Scientist: The target is a recombinase family protein from Francisella noatunensis: MSQRIGYIRVSSKNQNLDRQLEVMQKYNVEKLFQEKISARDTNREQLKELLKYTREKDVVYVESYSRLARSTADLLSLLDQFNKKGFGLCIR

The starting antibody Fv, with heavy (HC) and light (LC) chains each numbered sequentially, is: VH: QVQLVQSGAEVKKPGSSVKVSCKASGYSITDYELHWVRQAPGQGLEWIGWIDPDIGSTEYNEKFKGKATITADESTNTAYMELSSLRSEDTAVYYCARTDDFANFAYWGQGTLVTVSS VL: DIQMTQSPSTLSASVGDRVTITCRSSQSNPFPGVEIPREWYQQKPGKAPKLLIYKASNLYSGVPARFSGSGSGTEFTLTISSLQPDDFATYYCFQEYVLSITFGQGTKVEVK

The predicted pose of the binder on its target:
């Protein structure tokens, strides 16, 4: 059975987090992975956990491509990984 | 009410630069992506690039890499687009546009005419 | 590079006509599970564009029900079921692919 999985990545600003949580509720997201960006945190720990958790035919919801990757090269690599594992992706 | 108010029209000489501002009200600019789109007289819409002011990420249409620089200032709730090495082909109306929760360009600035002539 | 081609480029129509505008992408989606946002915009002279349709078929808030969108793959359409005087304008299709955004060249809908 496919699952709706959310990924949120924000700065420390609570206002933006609250808005993104409302969007995820509207998508009926069943499992949420949430990262908070800090000046010293370059790790994508929750994204890595999402990749381990997500299964074929699951759909990942994110606000924008920029929340998944910082460069076009990294994003294309991630999308290729999604394609090979059979993950769906919805933007916005 | 969400509003995007842009700076006024500019007349520039070839080889100079211009910086267009887009002041947001009714929301914090860190909440949504902001994009820049241009339209030459009598022509269609052309995407320049975007900024995610929350995390500072930008991306540009390949045509505008090295030409356009998009920045944002959270303290004044204002985004900027700077164009360098202006040519007559850069004469256009420049728009800023904000995304919405499920859609792209839901809110648009009024446009800024940049005229490049000698 | 992805190209978006609208047809027709210009359309002469009368009030009450059914109008269909088609947009075609030059590239198929290499990542079939990844959604490609597709939108339609209306623009009148001297004004900023106005969002009509998002995610190919969803009517944006405040847009009249006579507007509809459909399509998938490389081709998608905007339909106006019964053209009204307010609908004479230029229409642009839009596609967001990965980190790149492309508009169609525009379709001008004129009074016959």
């Amino acid at each position: 059975m496919s699952q709706r999985i959310g990924y949120i990545r924000v700065s420390s600003k609570n206002q933006n987090l609250d808005r993104q949580l409302e969007v995820m509720q509207k998508y009926n997201v069943e499992k949420l992975f949430q990262e908070k960006i800090s000046a010293r945190d370059t790790n994508r720990e929750q994204l890595k956990e999402l990749l381990k958790y997500t299964r074929e035919k699951d759909v990942v919801y994110v606000e924008s491509y920029s929340r998944l990757a910082r460069s076009t090269a990294d994003l294309l690599s991630l999308l290729d990984q999604f394609n090979k594992k059979g993950f769906g992706l919805c933007i916005r | 009410q969400v509003q995007l108010v842009q700076s006024g029209a500019e007349v520039k000489k070839p080889g100079s630069s211009v910086k267009v501002s887009c002041k947001a009200s009714g929301y914090s600019i860190t909440d949504y992506e902001l994009h820049w789109v241009r339209q030459a007289p009598g022509q269609g819409l052309e995407w320049i690039g975007w900024i995610d002011p929350d995390i500072g990420s930008t991306e540009y249409n390949e045509k505008f890499k090295g030409k356009a620089t998009i920045t944002a200032d959270e303290s004044t709730n204002t985004a900027y687009m700077e164009l360098s090495s202006l040519r007559s082909e850069d004469t256009a109306v420049y728009y800023c546009a904000r995304t919405d929760d499920f859609a792209n360009f839901a809110y648009w600035g009024q446009g800024t005419l940049v005229t490049v002539s000698s | 590079d992805i190209q978006m081609t609208q047809s027709p480029s210009t359309l002469s129509a009368s009030v009450g006509d059914r109008v269909t505008i088609t947009c075609r992408s030059s590239q198929s989606n290499p990542f079939p599970g990844v959604e490609i946002p597709r939108e339609w915009y209306q623009q009148k002279p001297g004004k900023a564009p106005k969002l009509l349709i998002y995610k190919a078929s969803n009517l944006y808030s405040g847009v009249p029900a006579r507007f509809s969108g459909s399509g998938s793959g490389t081709e998608f359409t905007l339909t106006i079921s019964s053209l009204q005087p307010d609908d004479f304008a230029t229409y642009y299709c839009f596609q967001e692919y990965v980190l790149s955004i492309t508009f169609g060249q525009g379709t001008k809908v004129e009074v016959k």

All structures and binding outcomes here are predicted, not measured.

What happens with HC Asp54Phe plus LC Glu35Asn?

Colleague: In CDR-H2, Asp54 hydrogen-bonds to target Ser11 and Asn16 and forms a salt bridge with Arg67. In CDR-L1, Glu35 pairs backbones with target Leu89 and touches Cys90. Predicted affinity is higher, so this mutant becomes the current lead. Phe54 rests against target Arg9, Ser11, Gln15, Asn16, Ile37 and Arg67, while Asn35 adds a hydrogen bond to the Ile91 backbone. Either the broader packing or the extra bond could be responsible.

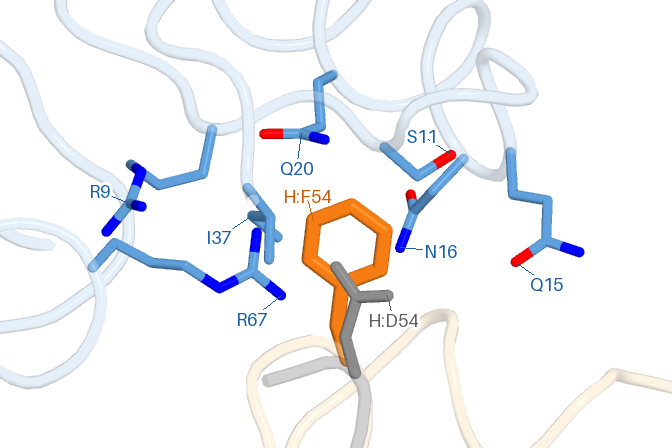
HC Asp54Phe near target Arg9, Asn16 and Arg67, with the old side chain gray, the new one orange and target residues blue. The close-ups each come from a single predicted structure, whose polar contacts are dashed; only those that persist from model to model count as bonds in the text.

Scientist: And HC Glu59Asp with HC Asp101Ile?

Colleague: Glu59 has no lasting contact, while Asp101 in CDR-H3 bridges to target Arg19 and Lys26 and touches Val23. The modelled interaction gets much weaker, with no reliable pose. Removing the acid between basic residues is the likelier cause.

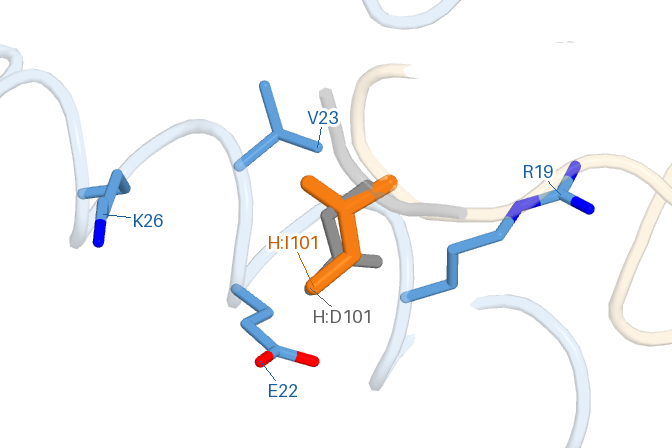
HC Asp101Ile with target Arg19, Val23 and Lys26.

Scientist: What about HC Tyr32Arg alone?

Colleague: Tyr32 in CDR-H1 lies against target Arg19. The substitution is expected to help, and it joins the current lead. Arg32 also lies against Arg19, putting like charges close together, so the contacts don't explain the gain.

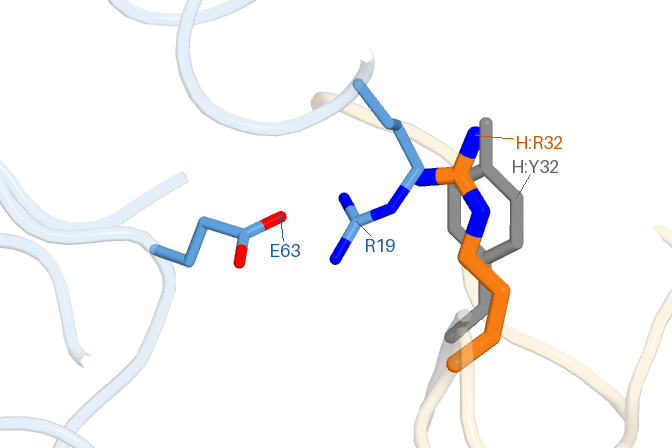
HC Tyr32Arg with target Arg19 and Glu63.

Scientist: How does LC Lys55Tyr with LC Glu96Asp fare?

Colleague: Lys55 in CDR-L2 hydrogen-bonds to target Tyr27 and the Arg92 backbone, and Glu96 in CDR-L3 forms a salt bridge with Arg92. Predicted affinity is far lower, and no dependable pose emerges. Tyrosine may not reproduce lysine's bonds, or the shorter acid may fall short.

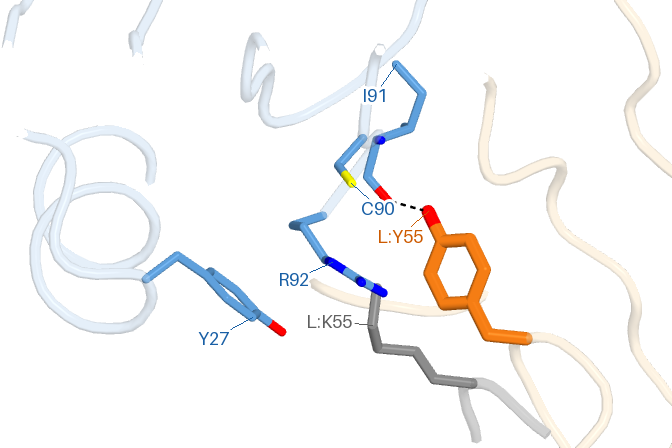
LC Lys55Tyr with target Tyr27 and Arg92.

Scientist: Suppose HC Phe54Asp is combined with LC Phe31Tyr?

Colleague: Phe54 covers the target patch around Arg9 and Ile37, and Phe31 in CDR-L1 touches helix residues Leu76 and Leu79. Predicted affinity is about the same, so the current lead stays. Asp54 bridges to target Arg9 and hydrogen-bonds to Ser11, while Tyr31 hydrogen-bonds to Asp80. Polar contacts may compensate for lost packing, or the substitutions may offset each other.

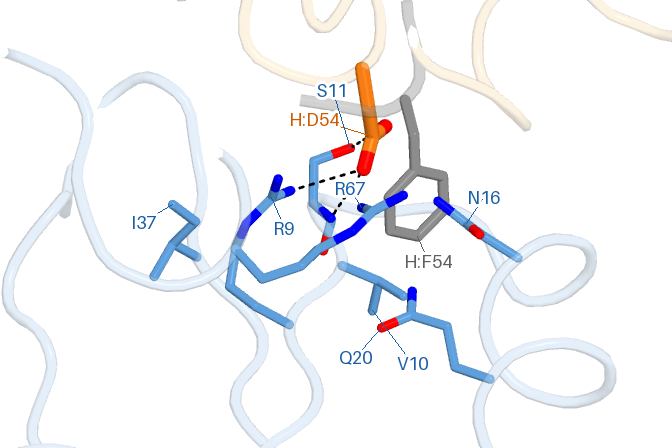
HC Phe54Asp with target Arg9, Ser11, Ile37 and Arg67.

Scientist: What of HC Asp101Met with HC Phe102Leu?

Colleague: Asp101 contacts target Val23 and bridges to Lys26, and Phe102 sits against Lys26, Tyr27 and Arg92. This pair is expected to hurt badly. Met101 touches Val23 and Glu63 but cannot form a salt bridge, and Leu102 only grazes Lys26 and Arg92. CDR-H3 probably needs its charge, its ring or both.

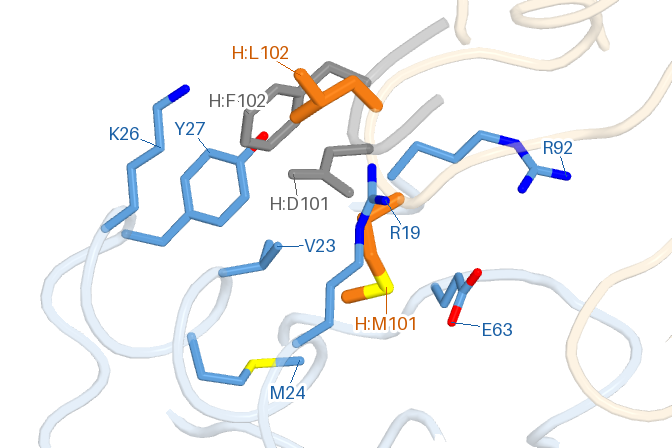
HC Asp101Met and Phe102Leu with target Val23, Lys26, Tyr27 and Arg92.

Scientist: And LC Gly33Arg with LC Pro37Leu, both in CDR-L1?

Colleague: Gly33 pairs backbones with target Leu89, and Pro37 touches Ile91 and Arg92. The modelled interaction gets stronger, and both enter the current lead. Arg33 keeps the pairing, hydrogen-bonds to the side chain and backbone of target Asn83, and reaches Gly86 and Phe87. Leu37 keeps proline's partners. Arginine's reach is a plausible reason, though leucine may contribute.

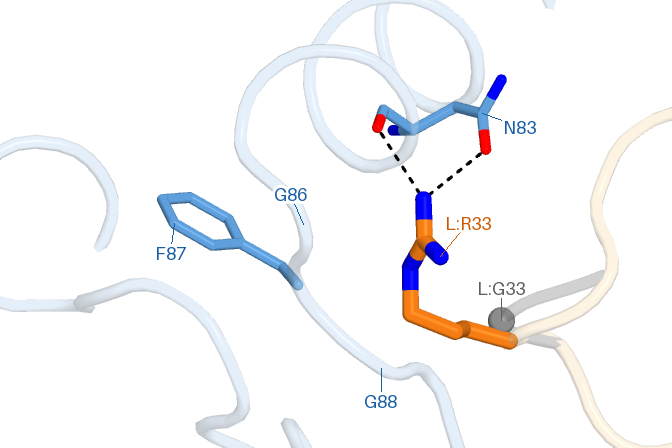
LC Gly33Arg with target Asn83, Gly86 and Phe87.

Scientist: What does LC Arg33Asn with LC Leu99Asp do?

Colleague: Arg33 makes those contacts around target Asn83, and Leu99 in CDR-L3 leans on Thr72 and Leu76. Predicted affinity drops sharply, leaving the pose uncertain. Asparagine has less reach, and aspartate would put a charge against a largely nonpolar surface. Either could be costly.

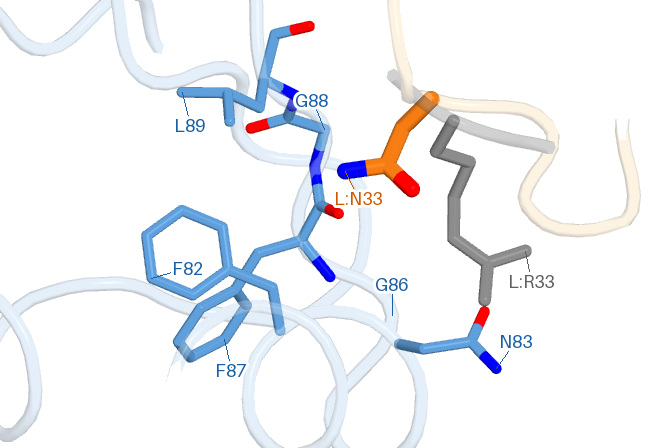
LC Arg33Asn laid onto the earlier design's pose, with target Asn83, Phe87 and Leu89.

Scientist: How about HC Gly56Tyr with LC Pro32Phe?

Colleague: Gly56 just brushes target Arg70, as Pro32 does Asn83. The modelled interaction gets weaker. Tyr56 still hardly meets Arg70. Phe32 settles on target Leu76 and Leu79, but LC Phe31 loses its packing against Leu79 and Asn83, so the new ring may simply displace its neighbour.

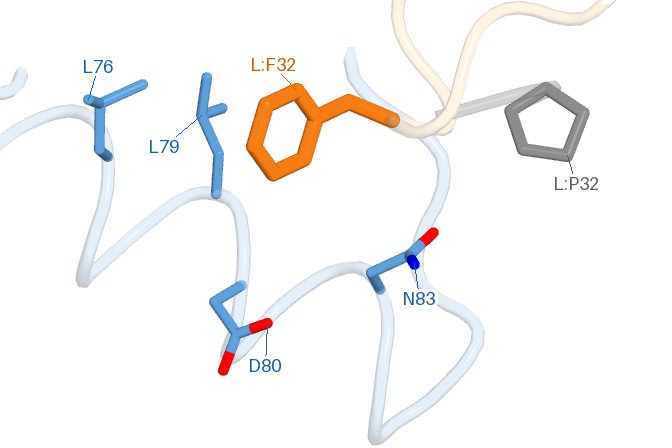
LC Pro32Phe with target Leu76, Leu79 and Asn83, the old binder laid onto the new pose.

Scientist: And LC Phe31Leu with LC Glu96Leu?

Colleague: Phe31 rests on target Leu76, Leu79 and Asn83, and Glu96 now touches Tyr65. Predicted affinity is much lower, without a trustworthy pose. Leucine may cover the helix less well than a ring, or the acid at 96 may matter.

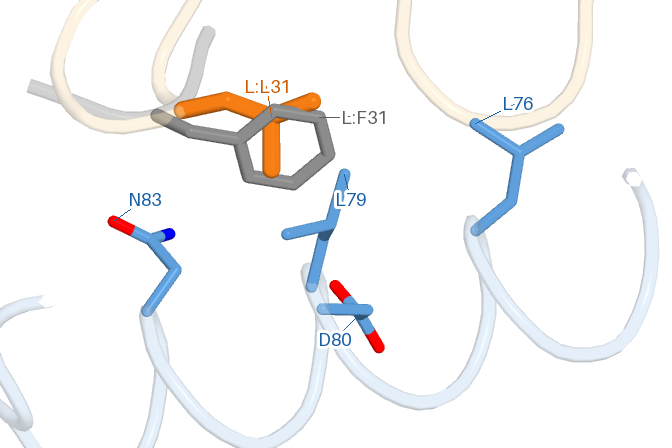
LC Phe31Leu with target Leu76, Leu79 and Asn83.

Scientist: What about HC Glu59Pro alone?

Colleague: Glu59 in CDR-H2 has no consistent target partner. The modelled interaction is essentially unchanged, and proline isn't kept. It only skims target Ser66, which suggests a peripheral position.

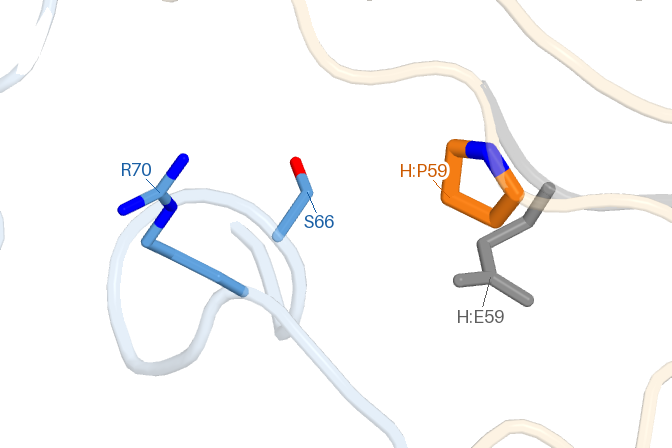
HC Glu59Pro with target Ser66 and Arg70.

Scientist: What comes of HC Ile55Thr with LC Glu96Tyr?

Colleague: Ile55 in CDR-H2 nestles against target Arg9, Ile37 and Arg67, and its backbone hydrogen-bonds to Arg70. Glu96 touches target Tyr65. These are expected to hurt severely, and no convincing pose appears. Threonine offers less nonpolar surface, but every mutant replacing Glu96 has fared badly, so the cause is unresolved.

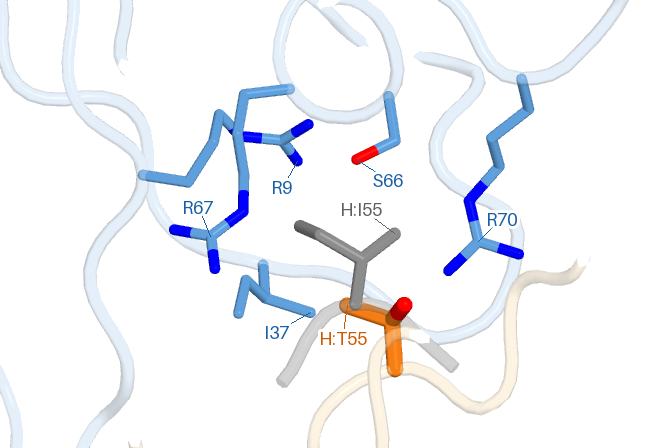
HC Ile55Thr laid onto the earlier design's pose, with target Arg9, Ile37 and Arg67.

Scientist: And LC Val98Tyr by itself?

Colleague: Val98 in CDR-L3 touches target Leu79 and hydrogen-bonds through its backbone to Tyr65. The modelled interaction gets far weaker. Tyr98 keeps that bond and touches Leu76 as well as Leu79, but LC Arg33 loses its hydrogen bonds to target Asn83. The larger side chain may shift how the light chain sits on the helix.

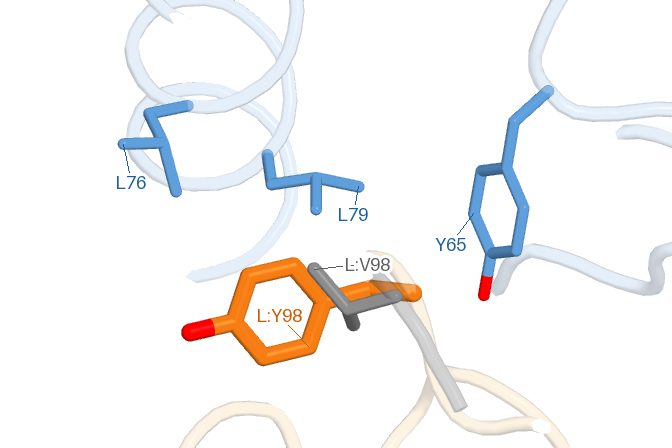
LC Val98Tyr with target Tyr65, Leu76 and Leu79.

Scientist: How does HC Asp31Gln with LC Val98Asp turn out?

Colleague: Asp31 in CDR-H1 touches target Asn16 and hydrogen-bonds through its backbone to Arg19, while Val98 contacts Tyr65 and Leu79. Predicted affinity falls steeply, with no settled pose. A charge beside Leu79 is probably unfavorable, and losing an acid near Arg19 could add to the cost.

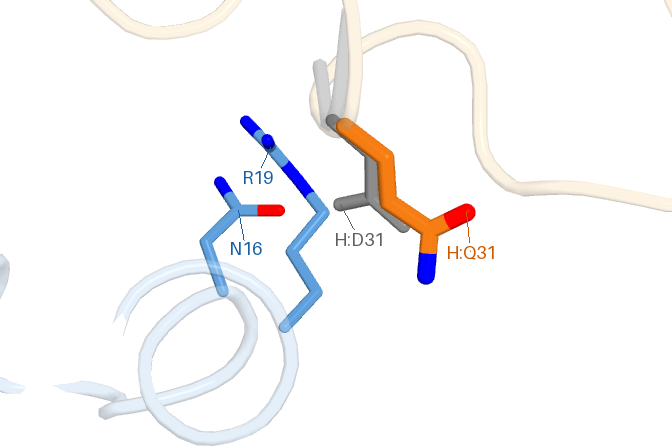
HC Asp31Gln laid onto the earlier design's pose, with target Asn16 and Arg19.

Scientist: What about HC Asp52Trp with LC Pro30Ser?

Colleague: Asp52 in CDR-H2 hydrogen-bonds to target Ser66 and bridges to Arg67, while Pro30 scarcely reaches Asn83. The pair is expected to hurt. Trp52 lies on target Ile37, Ser66 and Arg67, and Ser30 gains a backbone hydrogen bond to Asn83. HC Phe54, however, loses contact with target Arg9 and Val10. The new contacts apparently fail to repay that and the missing salt bridge.

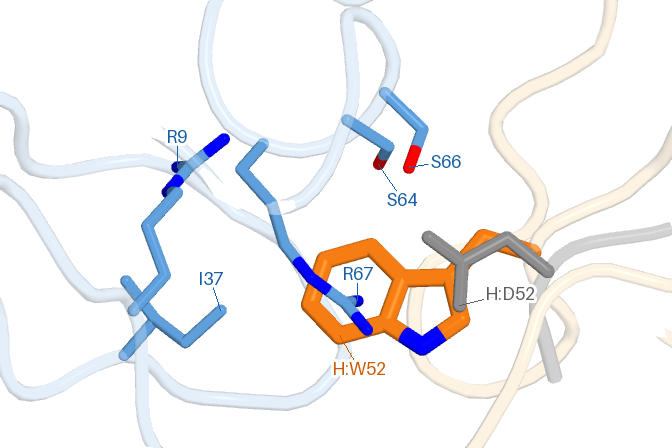
HC Asp52Trp with target Ile37, Ser66 and Arg67.

Scientist: And HC Ile55Tyr with LC Val98Arg?

Colleague: Ile55 sits against target Arg9, Ile37 and Arg67, and Val98 against Leu79. The modelled interaction becomes much weaker, and the pose is unreliable. Both substitutions put larger, more polar side chains where compact nonpolar ones fit, so crowding is plausible at either site.

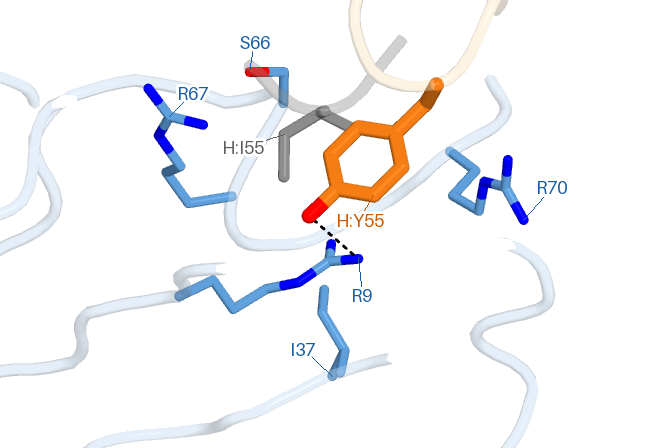
HC Ile55Tyr with target Arg9, Ile37 and Arg67.

Scientist: What does HC Glu33Tyr do alone?

Colleague: Glu33 in CDR-H1 hydrogen-bonds to target Ser64 and bridges to Arg92, though it lies near the like-charged Glu63. Predicted affinity is far lower, with no credible pose. The acid's polar contacts probably outweigh that repulsion, and a ring may not fit there.

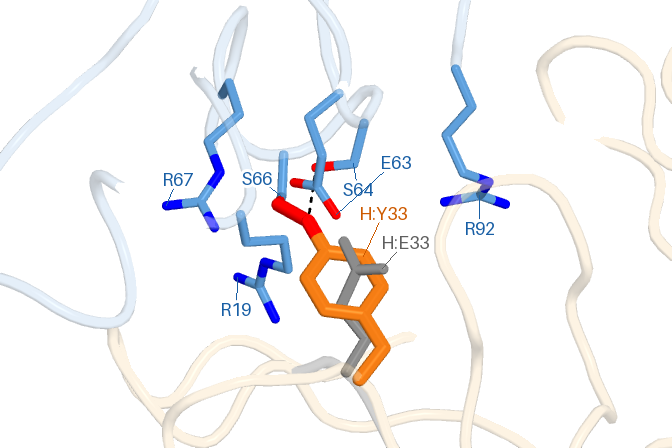
HC Glu33Tyr with target Glu63, Ser64 and Arg92.

Scientist: And HC Arg32Tyr?

Colleague: Arg32 lies against target Arg19 despite their shared charge. Predicted affinity hardly moves, so the current lead keeps arginine. Tyr32 also touches Arg19, and HC Asp101 regains its salt bridge to that residue. Arginine's earlier advantage may depend on the rest of the design.

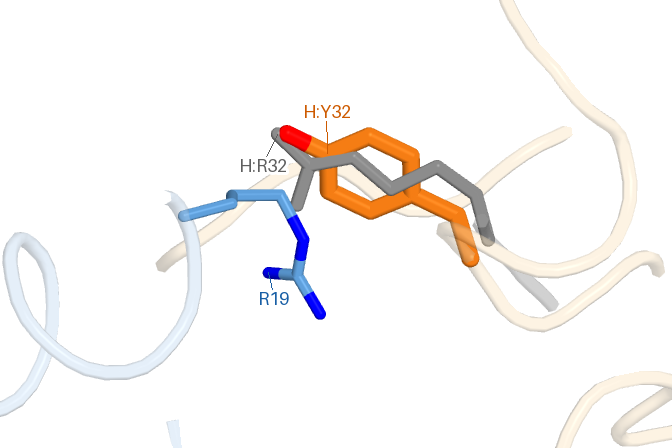
HC Arg32Tyr with target Arg19.

Scientist: Which design is best overall?

Colleague: The current lead, carrying HC Tyr32Arg and Asp54Phe with LC Gly33Arg, Glu35Asn and Pro37Leu. Its predicted affinity is far higher than the starting design's, and its interface is modelled with confidence. Its sequence is: VH: QVQLVQSGAEVKKPGSSVKVSCKASGYSITDRELHWVRQAPGQGLEWIGWIDPFIGSTEYNEKFKGKATITADESTNTAYMELSSLRSEDTAVYYCARTDDFANFAYWGQGTLVTVSS VL: DIQMTQSPSTLSASVGDRVTITCRSSQSNPFPRVNILREWYQQKPGKAPKLLIYKASNLYSGVPARFSGSGSGTEFTLTISSLQPDDFATYYCFQEYVLSITFGQGTKVEVK

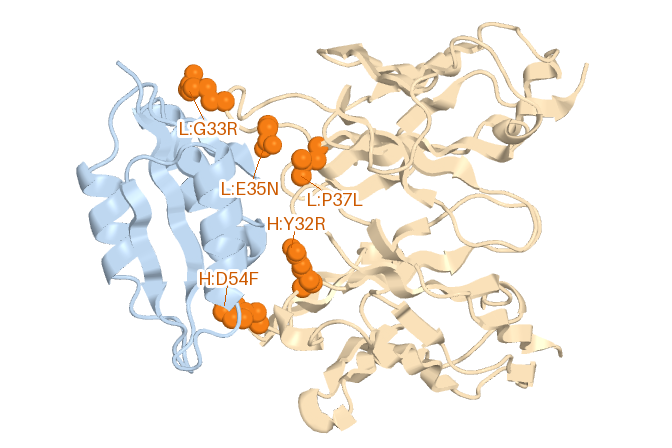
The whole final complex, with the target pale blue, the binder pale orange and side chains that differ from the start as orange spheres.

Scientist: So what does this target want from a binder?

Colleague: The predictions favor heavy-chain acids facing its basic residues: HC Glu33 at Arg92, Asp52 at Arg67 and Asp101 at Lys26. They also favor the ring of HC Phe102 against target Tyr27 and the nonpolar HC Ile55 against Ile37. HC positions 32 and 59 look more tolerant, and 54 may accept a ring or an acid.

On the light chain, they favor an aromatic at 31, with Val98 and Leu99, against the target helix carrying Leu76 and Leu79. CDR-L1 pairs backbones with target Leu89, with LC Arg33 reaching Asn83 and LC Asn35 bonding to Ile91. LC Lys55 and Glu96 look worth keeping.

They disfavor replacing those acids with nonpolar or aromatic residues, and putting bulk or charge at LC 98. Among these warnings, only HC Glu33Tyr and LC Val98Tyr stand on single substitutions, while the rest are inferred from pairs.